Scientist: The target is a thioredoxin family protein from Pseudomonadota, possibly one domain of it, and the binder is a nanobody. Both are numbered sequentially, without an antibody numbering scheme.

Target: MMSVQAINQQQFTELQTLKQGVQLYRFWAPWCPPCRAMGPIYEQVAEMLGTKALFGEVNVDEEPTLSAAHAIRSIPTLVIYKDGSEVKRFSGLMNAKDLQALTEQYL

Starting nanobody: EVQLVESGGGLVQAGGSLGLSCSASGLPFIYATMGWYRQAPGKQREFVARINGFGSTNYADTVKGRFTISRDNAKNTVYLQMNSLKPEDTAVYYCSSKLFNRPEYWGQGTLVTVSS

Co-folded model of the target and the binder:
Amino acid sequence: MMSVQAINQQQFTELQTLKQGVQLYRFWAPWCPPCRAMGPIYEQVAEMLGTKALFGEVNVDEEPTLSAAHAIRSIPTLVIYKDGSEVKRFSGLMNAKDLQALTEQYL
Amino acid sequence: EVQLVESGGGLVQAGGSLGLSCSASGLPFIYATMGWYRQAPGKQREFVARINGFGSTNYADTVKGRFTISRDNAKNTVYLQMNSLKPEDTAVYYCSSKLFNRPEYWGQGTLVTVSS
């Protein structure tokens, strides 16, 4: 069962009105080798923590406006929101242990 | 795993009221659209009410004005307040959840019987 949710611009806008909880957004593309390497890692952590946070992903080719609004300059980039505000951003590959620990800081 | 557990069903006289609740676990509840469906004997399951994570609600025409769906995100619980009950409201009531790309999940149901 997939724990990671593909997020489009409309869904992101709706989630922003909630102003509650922890959401992660991974900006990625299929042509990006480190993004592909991060995929299983992100899914693993999403399976462990997905009852406590939303694990979303944004394909930058399909969602250029959402990517531009976040000033995405490289991929993969992880953006964490808490209670409606961006609280953390990380670019590059991260292992499962570090991603889990980072996410737990905001739970 | 996602679990949805309904409670509050029972026997009630026509014109009466009954409150149902559904406790959810195994999902990030605040992002899920929660719903109530019902199935009378020999009939297909039908939509009753739904509420998204933002509080927006939608009701079947047959229950508008009589039923109210609500949610308590702190308790991971969705409620269905049923007023002015009619015998045709007799059914097994099922809680549902839908989160973006995930399949819809269902509870085991709770029986509501409305006697005339």

Which site are we looking at?

Colleague: The target's N-terminal stretch, the helix after it, and nearby loops and strands. All structures and outcomes here are computed predictions, not measurements. Each variant is built on, and compared with, the best design so far.

Scientist: What does Tyr31Asn do in the nanobody's CDR1?

Colleague: Tyr31 has no known partners, since the starting design has no reliable placement on the target. The variant ranks worse. It isn't placed reliably either, so contacts can't say why.

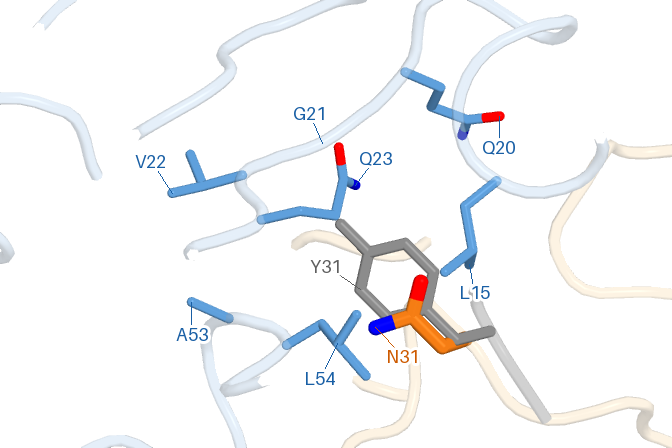
Tyr31Asn near target Leu15 and Gln23, with the old side chain gray, the new one orange and target residues blue. Here and below, any dashes link polar atoms that lie close in one sampled model; the description keeps to bonds found in a majority of the models.

Scientist: And Leu27Tyr/Phe100Pro, in CDR1 and CDR3?

Colleague: Neither old residue has established contacts. This pair scores below the start. Its position remains uncertain, and neither mutation can be singled out.

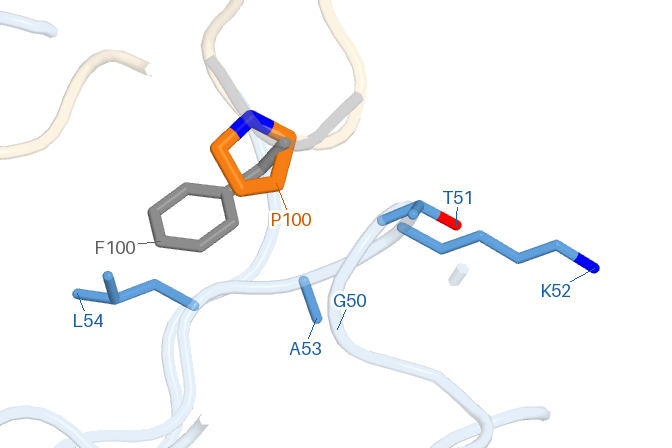
Phe100Pro near target Gly50 to Leu54, with the old binder overlaid on the new pose.

Scientist: What about Gly26Gln in CDR1?

Colleague: Gly26 also has no known partner. The ranking hardly moves, and there is still no dependable interface to interpret.

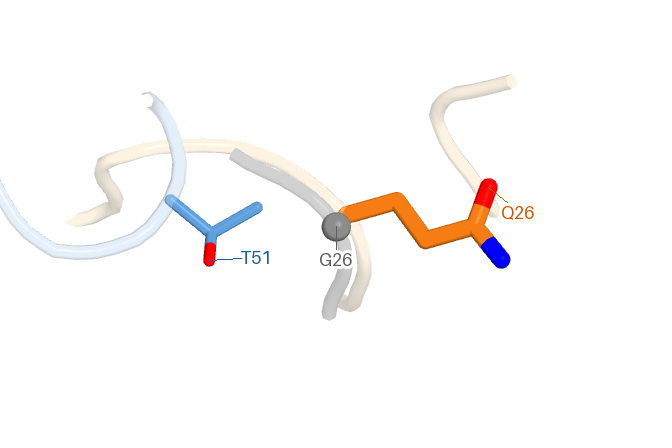
Gly26Gln near target Thr51.

Scientist: How does Gly53Phe/Phe100Tyr/Arg102Phe fare, across CDR2 and CDR3?

Colleague: None of the old residues has defined contacts. The variant ranks better and becomes the best design so far. The binder now settles, with Phe53 against target Glu14 and Leu15, Tyr100 against target Ile7, Gln11 and Leu15, and Phe102 over target Met2, Ser3 and Gln5. The rings plausibly bury exposed nonpolar surface, though their individual contributions are unresolved.

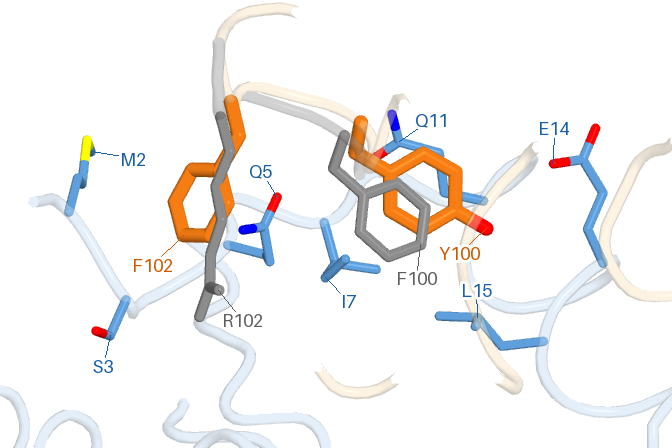
Phe100Tyr/Arg102Phe with target Met2, Gln5, Ile7 and Leu15.

Scientist: What happens with Pro28Val/Phe54Leu?

Colleague: In CDR1, Pro28 touches target Thr51, and in CDR2, Phe54 touches target Glu14. The pair scores far above the best design so far, so both mutations carry forward. Val28 reaches target Thr51 and Ala53, while binder Leu54 lies against target Thr17 and Leu18. Hydrogen bonds also form from binder Tyr31 to target Gln23 and from the binder's Leu99 backbone to target Gln5. Aliphatic side chains may seat both loops better, but the credit belongs to the pair.

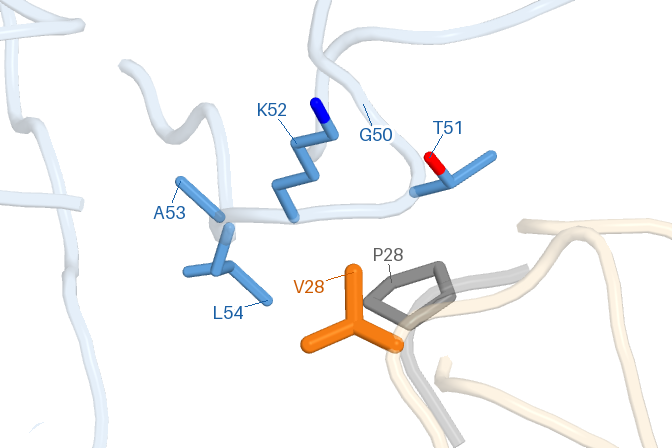
Pro28Val with target Thr51 and Ala53.

Scientist: What does Tyr31His do?

Colleague: Tyr31 now nestles among target Leu15, Leu18, Gln23 and Leu54, hydrogen-bonding to Gln23 and the backbone of Gln20 and Val22. The variant ranks about level, so Tyr31 stays. His31 keeps only Leu15 and Gln23, including that hydrogen bond. CDR3 loses some contacts, but binder Asn101 gains a hydrogen bond to target Gln11, and binder Val28 and Tyr100 find new packing, which may compensate.

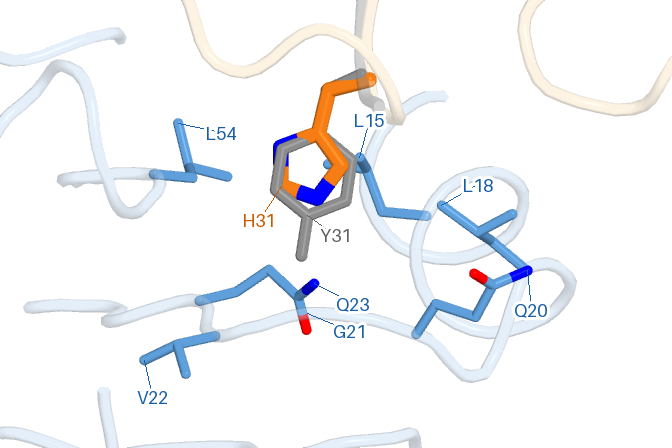
Tyr31His with target Leu15, Leu18 and Gln23.

Scientist: And Asn101Ile in CDR3?

Colleague: Asn101 hydrogen-bonds through its backbone to target Gln5. This variant ranks far worse. Ile101 merely rests against Gln5, and binder Leu99 loses its backbone bond there too. A side chain branched near the backbone may disturb the loop shape that presents those bonds.

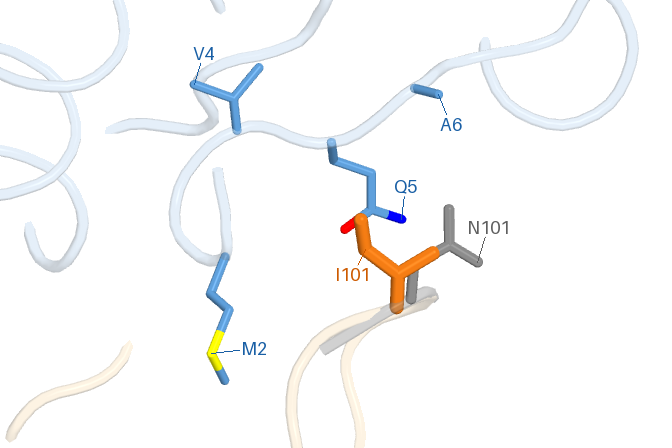
Asn101Ile with target Val4 and Gln5.

Scientist: What if Phe102Arg restores the original residue?

Colleague: Phe102 covers target Met2, Ser3 and Gln5. The reversion scores below the best design so far. Arg102 touches only Gln5, and binder Tyr31, Leu99 and Tyr100 each lose hydrogen bonding. A flexible, charged side chain probably covers the target's N-terminus less well than the ring.

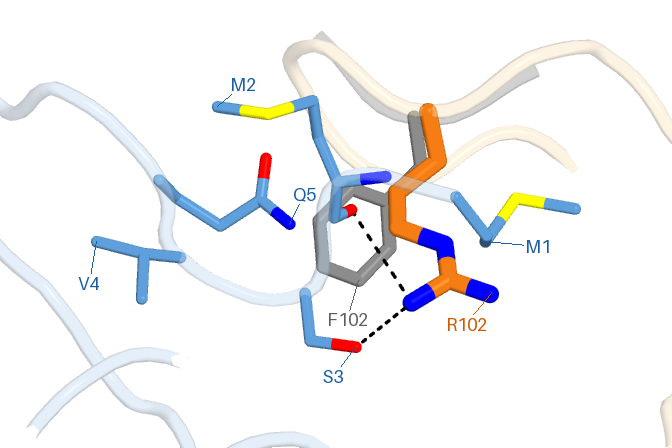
Phe102Arg with target Met2, Ser3 and Gln5.

Scientist: How about Val28Gln/Tyr100Gln?

Colleague: Val28 sits on target Thr51 and Ala53. Tyr100 contacts target Ile7, Gln11 and Leu15, and in this design hydrogen-bonds to Glu14. The result ranks far worse, with no reliable binding mode left. Polar glutamines probably replace that nonpolar packing poorly, though either could be responsible.

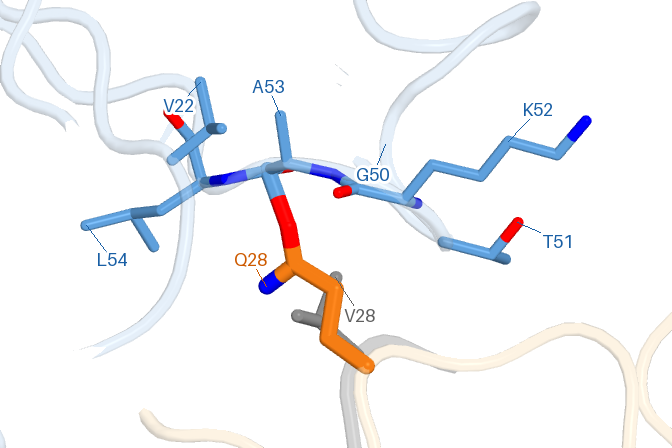
Val28Gln near target Thr51 and Ala53.

Scientist: And Val28Ile/Phe53Arg/Tyr100Phe?

Colleague: Val28 and Tyr100 have those same partners, while Phe53 lies on target Glu14, Leu15 and Leu18. Together the mutations score far below the best design so far. Ile28 adds target Gly50. Arg53 trades its packing for a salt bridge to Glu14, and Phe100, lacking a hydroxyl, loses its Glu14 bond and shifts toward target Gln5 and Leu54. An exposed salt bridge may not repay the lost packing, but no mutation is isolated.

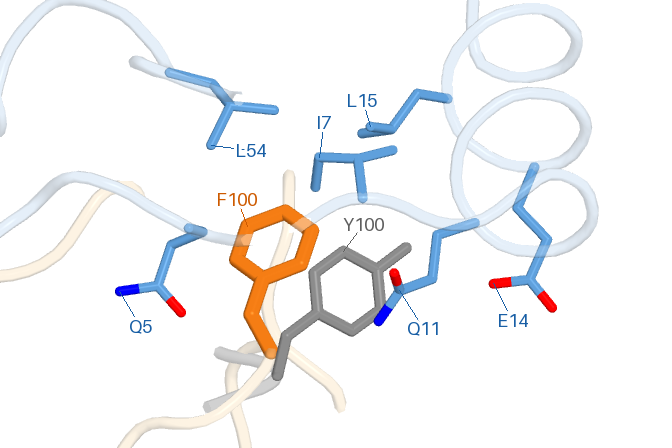
Tyr100Phe with target Ile7, Glu14 and Leu15.

Scientist: What comes of Tyr31Phe/Phe102Pro?

Colleague: Tyr31 packs and hydrogen-bonds around target Gln23, and Phe102 covers the target's N-terminus. The ranking is essentially unchanged, so neither is kept. Phe31 retains the packing without the hydrogen bonds, and Pro102 only grazes target Ser3. Binder Leu27 and Leu99 now reach target Met2, perhaps standing in for the missing ring.

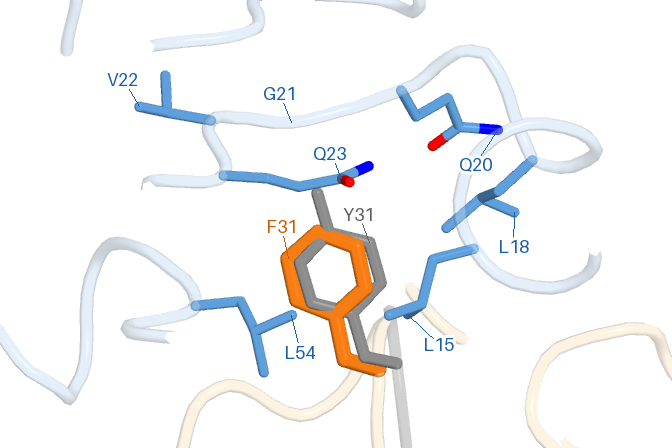
Tyr31Phe with target Leu15, Leu18, Gln23 and Leu54.

Scientist: And Tyr31Phe/Tyr100Arg/Tyr105Pro?

Colleague: Tyr31 and Tyr100 flank target Leu15, while Tyr105 in CDR3 has no consistent partner. This combination ranks far worse, and its placement becomes uncertain. Since Phe31 is tolerated in the previous variant, likelier causes are a charge beside target Ile7 and Leu15, or proline distorting CDR3.

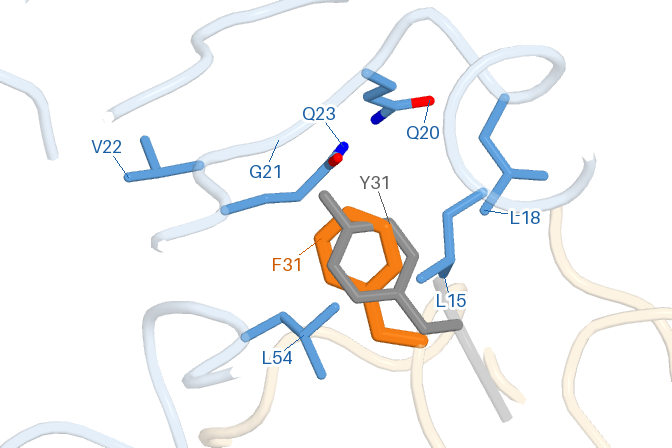
Tyr31Phe near target Leu15, Leu18 and Gln23.

Scientist: What does Phe102Ile do?

Colleague: It replaces the ring over target Met2, Ser3 and Gln5, and it ranks worse. Ile102 reaches only Gln5, and binder Tyr100 loses its bond to target Glu14. Hydrophobicity alone seems insufficient. As with arginine, no new contact makes up for leaving Met2.

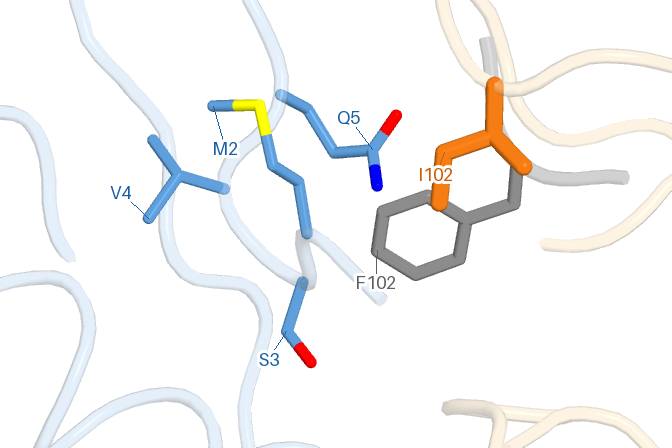
Phe102Ile with target Met2, Ser3 and Gln5.

Scientist: How does Ile30Val/Asn101Gly fare?

Colleague: Ile30 in CDR1 touches target Leu18 and Gln20, and Asn101 has its backbone bond to target Gln5. The pair scores far below the best design so far and has no dependable pose. Valine may fall short, or glycine may loosen CDR3, but the effects can't be separated.

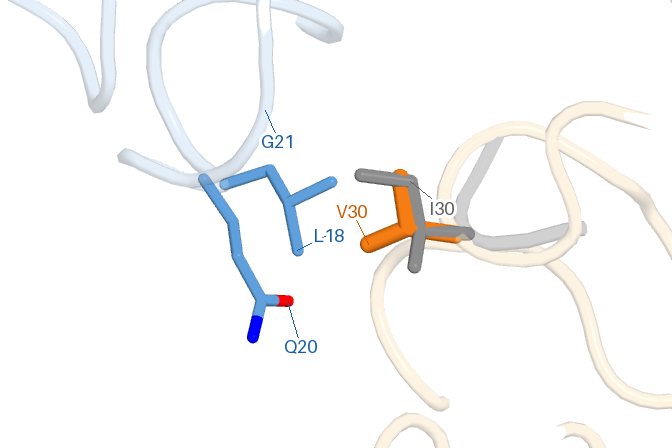
Ile30Val near target Leu18 and Gln20.

Scientist: What about Phe53Leu?

Colleague: Phe53 rests on the target helix at Glu14, Leu15 and Leu18. Leucine ranks better and carries forward. It keeps Glu14 and Leu15 but gives up Leu18, so contacts alone don't explain the gain. The smaller side chain may fit the helix more comfortably.

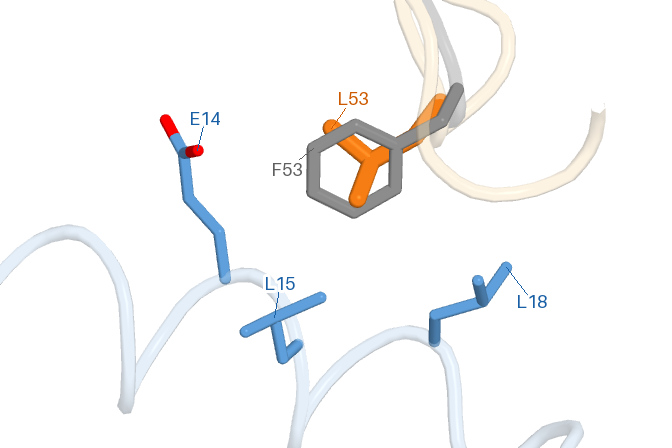
Phe53Leu with target Glu14, Leu15 and Leu18.

Scientist: And Tyr31His with Leu53 in place?

Colleague: Tyr31 has the same partners around target Gln23 as before. The two designs score about equally, so Tyr31 remains. His31 again keeps target Leu15 and Gln23. Binder Tyr100 leaves target Ile7 and Gln11, and binder Leu99 loses its bond. Perhaps offsetting that, binder Asn101 bonds to target Gln11 and binder Leu53 reaches target Leu18.

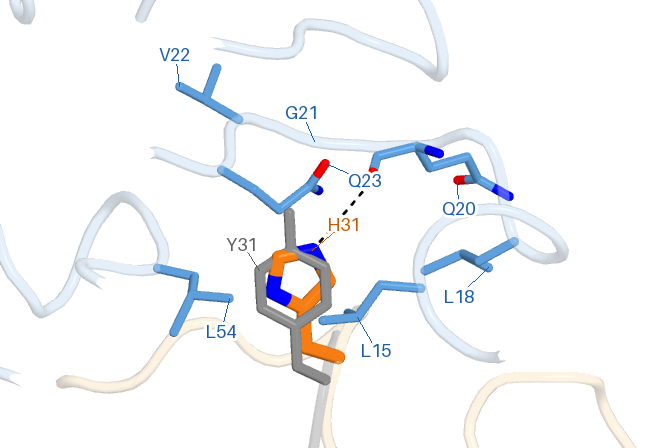
Tyr31His with target Leu15, Leu18 and Gln23.

Scientist: Which design is best overall?

Colleague: The one carrying Pro28Val/Gly53Leu/Phe54Leu/Phe100Tyr/Arg102Phe. It ranks far better than the start and has a confidently predicted interface.

Final nanobody: EVQLVESGGGLVQAGGSLGLSCSASGLVFIYATMGWYRQAPGKQREFVARINLLGSTNYADTVKGRFTISRDNAKNTVYLQMNSLKPEDTAVYYCSSKLYNFPEYWGQGTLVTVSS

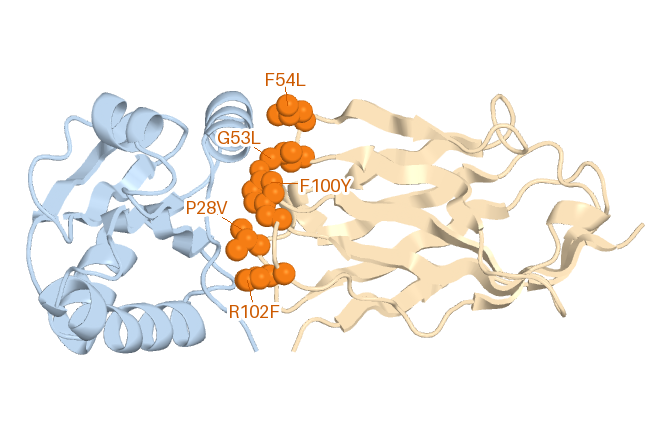
The final complex, with the target pale blue, the binder pale orange and side chains that differ from the start as orange spheres.

Scientist: So what does this target want from a binder?

Colleague: The predictions favor nonpolar cover around target Leu15 and Leu18, edged by hydrogen bonds. On the binder, that means leucines at 53 and 54 along the target helix, valine at 28 against target Thr51 to Ala53, and Ile30 beside target Gln20. Position 31 suits a ring near target Gln23, with tyrosine and histidine comparable and phenylalanine tolerated in one combination.

In CDR3, they favor Tyr100 spanning target Ile7 to Leu15, Phe102 over target Met2, and Asn101 in a loop whose backbone bonds to target Gln5.

They disfavor isoleucine at binder position 101, arginine or isoleucine at 102, and, on the unsettled starting design, asparagine at 31. Glutamine at 28 or 100, arginine at 53 or 100, and glycine at 101 also look risky, though each appears only alongside other mutations.